User: Which surface of 5-carboxymethyl-2-hydroxymuconate Delta-isomerase from Rhodobacterales does this nanobody cover?

Target: MPHIVIEYFTETPLDRQALLQTALDTAADSGVMNRDDIKVRLLPAEAILLGDGRKSFMHVTISMLTGRTDAAKLGLAQAMTGALRVLCPQVGGISTDIRDMNPECYKKSLID

Starting nanobody: DVQLVESGGGLVQPGGSLRLSCAASGFTSIIIVEGWFRQAPGKEREFIGAIFVGNGFTFYAVSEKGRFTISRDNSKNTLYLQMNSLRPEDTAVYYCAAVVFYYGTNLDEIYWGQGTLVTVSS

Expert: It covers a mostly helical patch: target Ala18, Thr22, Thr26 and Asp29 on one side, and the stretch from Gln78 to Val86 on the other, followed by loop residues Leu87 and Pro89. All three of the nanobody's CDR loops and part of its framework meet this surface. Every structure and outcome here is a computed prediction, with no assay behind it. Numbering runs sequentially along each chain, without an antibody scheme.

Each candidate is compared with the parent sequence, meaning the best nanobody so far.

User: What happens with phenylalanine 101 to aspartate and isoleucine 110 to leucine, both in CDR3?

Expert: The pair is predicted to be advantageous, and both substitutions enter the parent sequence. Where binder Phe101 rests against target Gln78, aspartate forms a hydrogen bond, a plausible match for an amide. Binder Leu110 keeps isoleucine's contact with target Arg85 and adds Pro89. This candidate alone cannot separate their contributions.

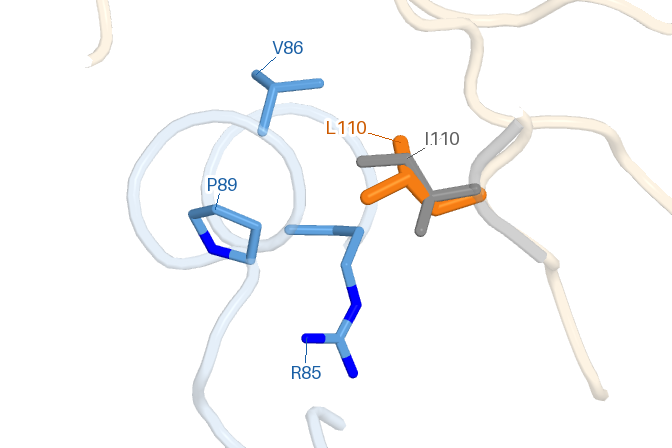
Isoleucine 110 to leucine near target Arg85, Val86 and Pro89, with the old side chain gray, the new one orange and the target blue. Only one of the repeated predictions is pictured each time, with dashes for its possible hydrogen bonds; the discussion ignores those that don't recur across predictions.

User: And valine 33 to tyrosine, in CDR1?

Expert: That is predicted to be severely damaging. Valine sits against target Gly82 and Val86, whereas the tyrosine candidate has no reliable binding arrangement. Glycine lets a partner come close to the helix, so there may be no room for a ring.

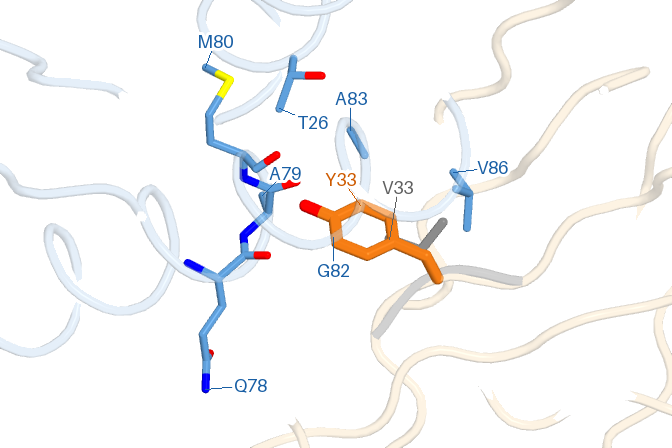
Valine 33 to tyrosine, overlaid on the parent's pose near target Gly82, Ala83 and Val86.

User: What about phenylalanine 57 to lysine, in CDR2?

Expert: Lysine is predicted to be strongly advantageous and joins the parent sequence. Phenylalanine lies against target Asp25 and Asp29, while lysine touches only Asp29. A slender, positive side chain probably suits this acidic area better than an oily ring, although no salt bridge is modelled.

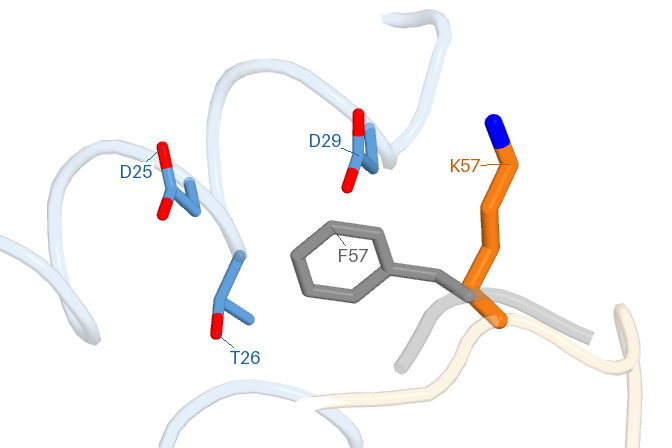
Phenylalanine 57 to lysine beside target Asp25, Thr26 and Asp29.

User: How does valine 33 to methionine fare alongside aspartate 101 to lysine?

Expert: Together they are predicted to be very damaging. The parent's packing against target Gly82 and Val86 and its hydrogen bond to Gln78 give way to an uncertain placement of the whole nanobody. Methionine's length, the charge reversal or both could be responsible.

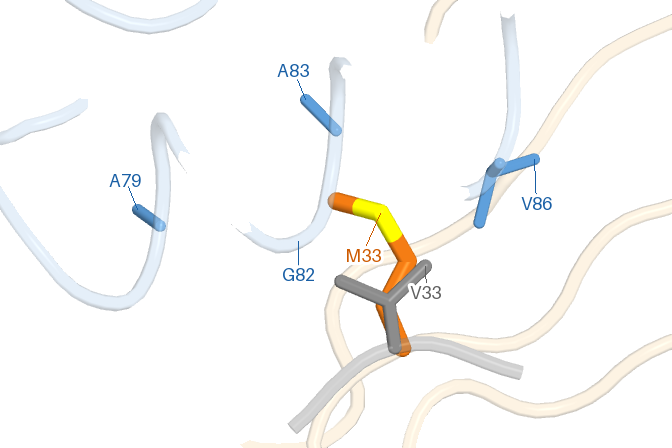
Valine 33 to methionine near target Ala79, Gly82 and Val86.

User: And valine 33 to serine with valine 99 to glutamine, in CDR3?

Expert: This pair is also predicted to be severely damaging. Both valines touch target Gly82, with binder Val33 also meeting target Val86 and binder Val99 meeting target Arg85. No dependable complex emerges with the polar replacements. Lost hydrophobic packing is a likely cause, but neither substitution can be singled out.

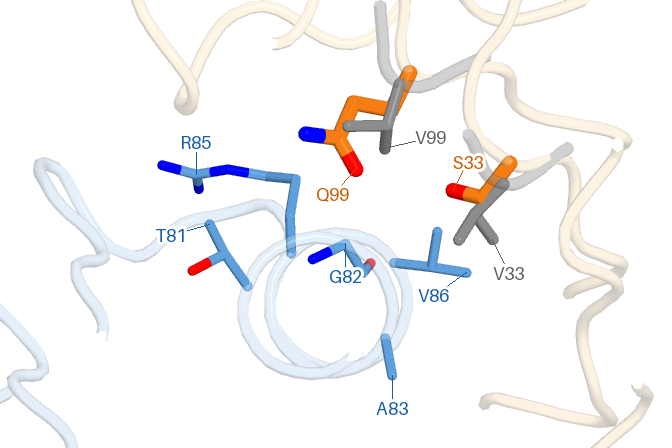
Valine 33 to serine and valine 99 to glutamine around target Gly82, Arg85 and Val86.

User: What does isoleucine 32 to leucine do in CDR1?

Expert: It is predicted to be damaging. Isoleucine rests on target Gln78, which leucine only grazes, and binder Val99 loses its contact with target Gly82. The two side chains are the same size, so the position of the branch appears to matter.

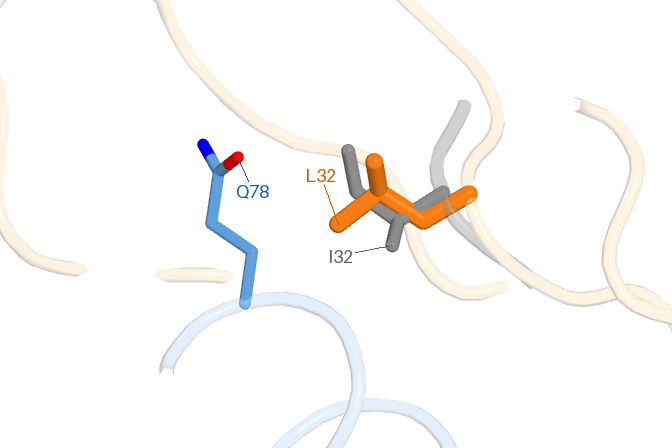
Isoleucine 32 to leucine beside target Gln78.

User: How about leucine 110 to tyrosine?

Expert: A strongly damaging effect is predicted. Leucine fits against target Arg85 and Pro89, but with tyrosine the nanobody cannot be placed with confidence. The rigid ring may be too large for that space.

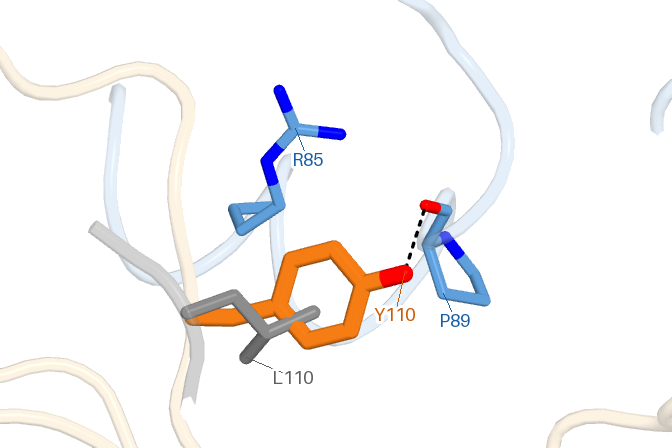
Leucine 110 to tyrosine near target Arg85 and Pro89.

User: And valine 33 to asparagine?

Expert: Asparagine is predicted to be severely damaging. No trustworthy arrangement replaces valine's packing on target Gly82 and Val86. Since asparagine is close to valine in size, this suggests that the position needs a nonpolar surface as well as compactness.

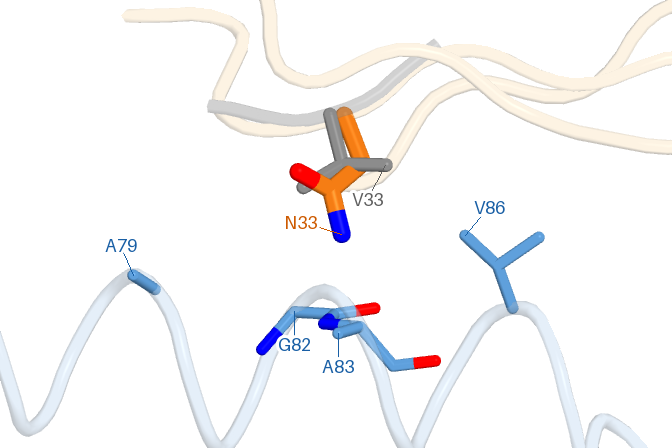
Valine 33 to asparagine near target Gly82, Ala83 and Val86.

User: What follows from alanine 50 to valine, in CDR2?

Expert: This is predicted to be very damaging. Alanine only brushes target Val86, yet the valine candidate has no convincing docked position. So light a contact does not explain the result, though the extra methyl groups might crowd neighbouring binder residues.

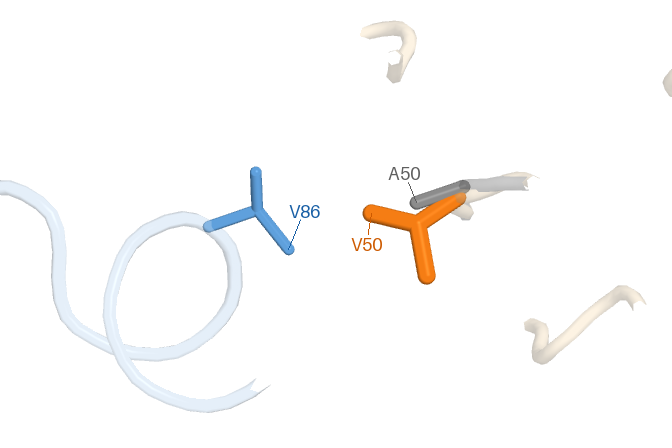
Alanine 50 to valine, overlaid on the parent's pose beside target Val86.

User: What about isoleucine 32 to tyrosine?

Expert: The substitution is predicted to be strongly damaging. Tyrosine keeps the contact with target Gln78 and adds Gly82, but binder Val99 loses that same glycine and binder Phe52 loses target Thr26. The ring seems to gain its contact by disturbing the fit elsewhere.

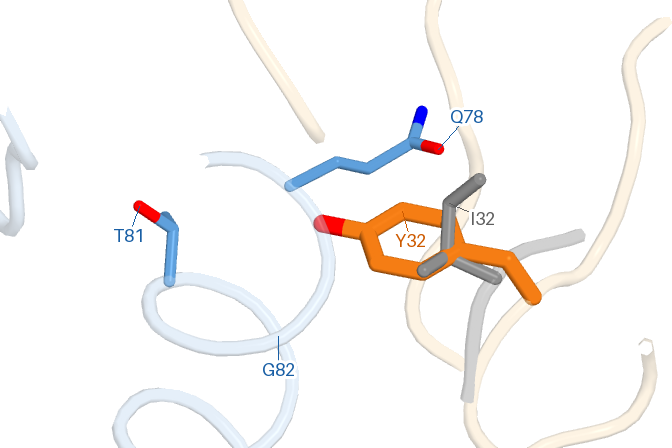
Isoleucine 32 to tyrosine near target Gln78, Thr81 and Gly82.

User: And glutamate 34 to methionine, in CDR1, with lysine 57 to arginine?

Expert: The combination is predicted to be damaging. Neither residue at binder position 34 touches the target steadily. Arginine stays against target Asp29 and adds a salt bridge to it, but binder Phe52 and Val99 lose target Thr26 and Gly82, respectively. Those losses may outweigh the new charge pair.

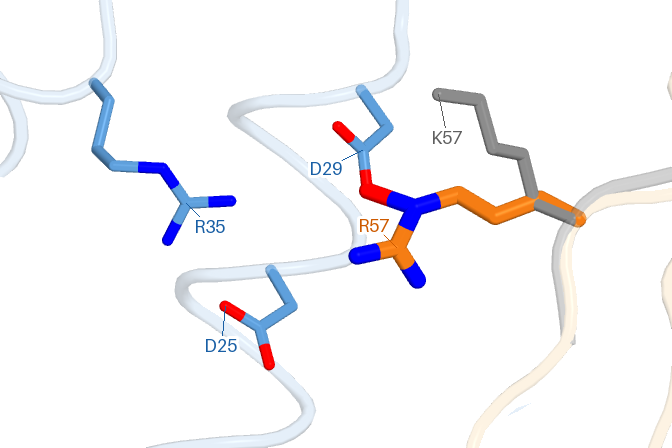
Lysine 57 to arginine with target Asp25, Asp29 and Arg35.

User: How does phenylalanine 52 to arginine fare in CDR2?

Expert: Arginine here is predicted to be severely damaging. Phenylalanine spans target Thr26, Ala79 and Ala83, while the candidate's binding position is unresolved. These small, uncharged residues probably accommodate a long, charged side chain poorly.

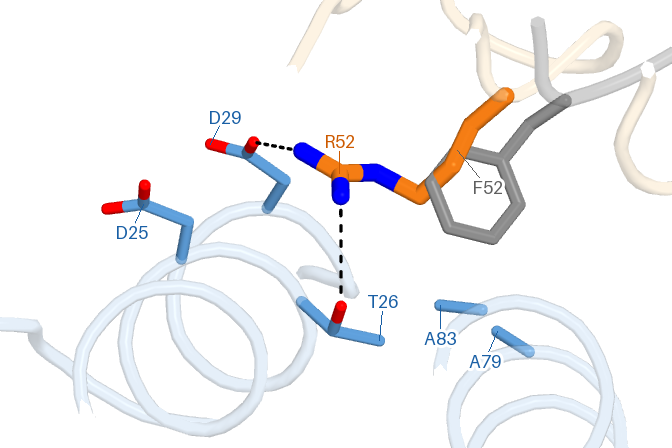
Phenylalanine 52 to arginine near target Thr26, Ala79 and Ala83.

User: And phenylalanine 59 to tryptophan, in the same loop?

Expert: It is predicted to be damaging. In the parent, phenylalanine reaches target Thr22, Ala83 and Val86, and tryptophan retains only Ala83. The larger ring apparently cannot settle among all three.

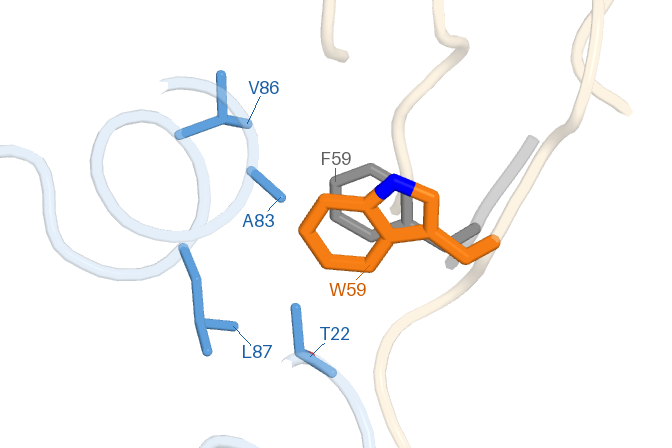
Phenylalanine 59 to tryptophan among target Thr22, Ala83, Val86 and Leu87.

User: What does valine 99 to leucine do?

Expert: Leucine is predicted to be strongly damaging. Like valine, it touches target Gly82 and Arg85, so the local contacts do not explain the drop. Binder Phe52 does lose target Thr26, hinting that the extra length shifts the nanobody.

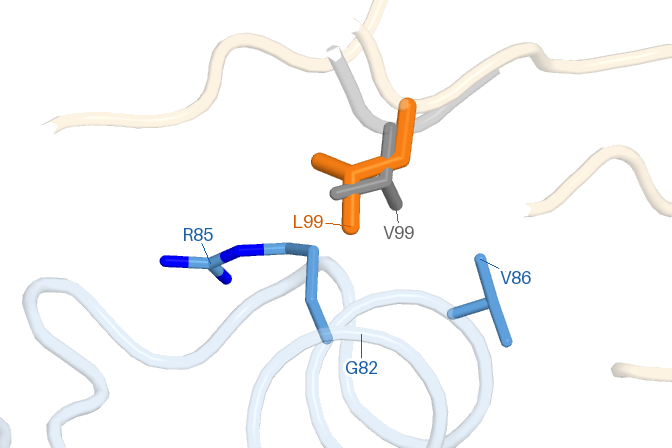
Valine 99 to leucine near target Gly82, Arg85 and Val86.

User: What about aspartate 108 to glutamine, in CDR3?

Expert: This is predicted to be advantageous and is carried into the parent sequence. Aspartate scarcely reaches target Thr81. Glutamine packs against it and hydrogen bonds to the target backbone at Gln78 and Gly82, while binder Asp101 gains packing on target Gln78. The likely reason is that glutamine is longer and, unlike aspartate, can donate hydrogen bonds to backbone carbonyls.

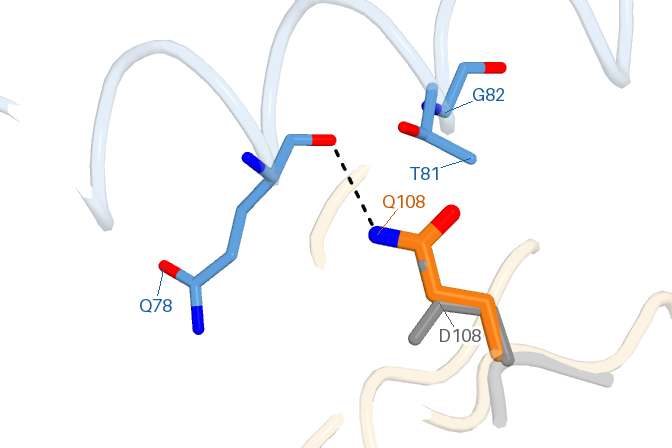
Aspartate 108 to glutamine beside target Gln78, Thr81 and Gly82.

User: And glutamate 34 to methionine by itself?

Expert: It is predicted to be tolerated, with essentially no change, so the parent sequence keeps glutamate. Neither side chain makes a lasting target contact. This points to binder Arg57 as the liability in the earlier pair, although the parent has since changed.

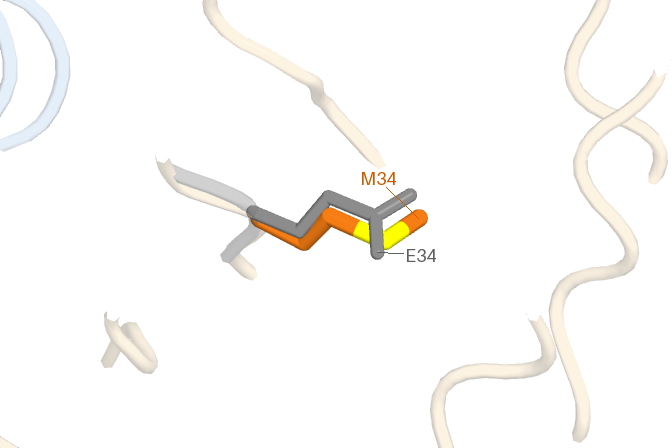
Glutamate 34 to methionine, with no target residue near enough to draw.

User: What happens with leucine 110 to isoleucine?

Expert: The reversal is predicted to be tolerated, about level with the parent sequence, which retains leucine. Isoleucine holds target Arg85 but gives up Pro89. That contact therefore looks dispensable, suggesting that binder Asp101 supplies most of the first candidate's gain.

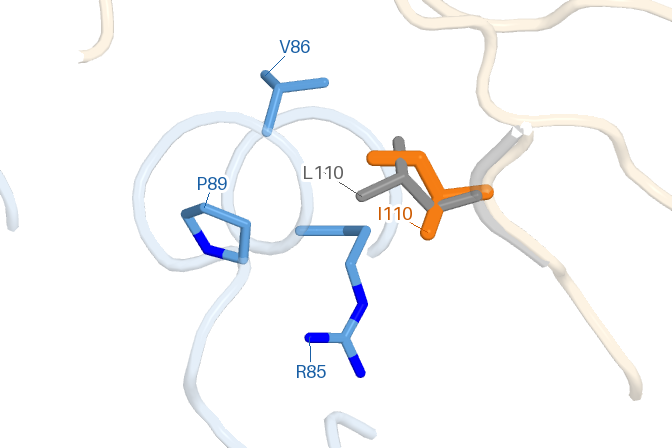
Leucine 110 to isoleucine near target Arg85, Val86 and Pro89.

User: And phenylalanine 52 to glutamine?

Expert: Glutamine is predicted to be tolerated, roughly neutral, and the parent sequence stands. It loses the ring's contacts with target Thr26 and Ala83 but stays against Ala79 and hydrogen bonds to its backbone. Binder Asn55 also gains a hydrogen bond to the backbone of target Asp29. These bonds may offset the lost packing.

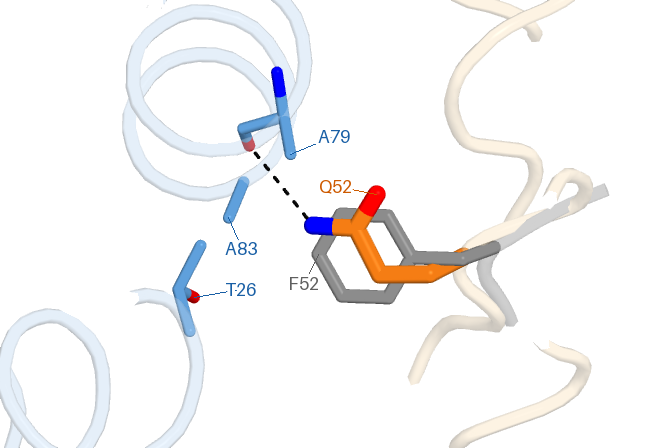
Phenylalanine 52 to glutamine near target Thr26, Ala79 and Ala83.

User: Which candidate ranks highest overall?

Expert: The one combining phenylalanine 57 to lysine, phenylalanine 101 to aspartate, aspartate 108 to glutamine and isoleucine 110 to leucine. Relative to the start, the set is predicted to be strongly advantageous, and its interface is modelled with confidence.

Its sequence: DVQLVESGGGLVQPGGSLRLSCAASGFTSIIIVEGWFRQAPGKEREFIGAIFVGNGKTFYAVSEKGRFTISRDNSKNTLYLQMNSLRPEDTAVYYCAAVVDYYGTNLQELYWGQGTLVTVSS

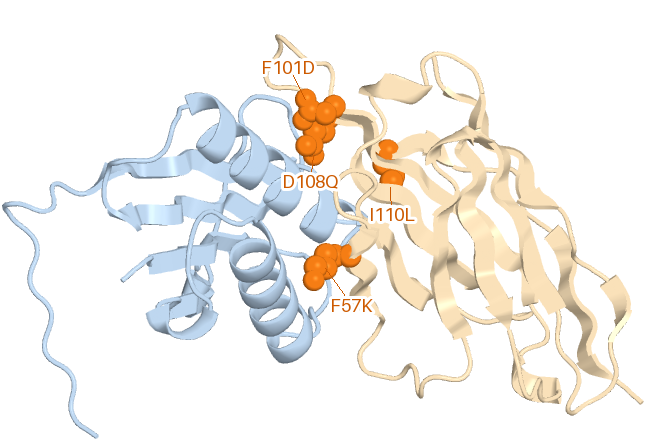
The whole final complex, with the target pale blue, the binder pale orange and side chains that differ from the start as orange spheres.

User: What does this target want from a binder?

Expert: The predictions favor closely fitted, nonpolar side chains along the target helix from Gln78 to Val86: binder Ile32, Val33 and Val99, with a small Ala50 and either leucine or isoleucine at 110. Binder Phe59 links that helix to target Thr22, and binder position 52 accepts phenylalanine or glutamine. Framework Phe37, Phe47, Val62 and Trp112 add packing, though no candidate varies them.

Around that core, they favor polar partners: binder Lys57 by target Asp29, binder Gln108 reaching the helix backbone, and probably binder Asp101 at target Gln78.

They disfavor extra bulk at binder positions 32, 33, 50, 59, 99 and 110, altered branching at 32, polarity at 33, and arginine at 52 and probably 57. A new contact, even a salt bridge, appears to be a poor trade when packing elsewhere is lost.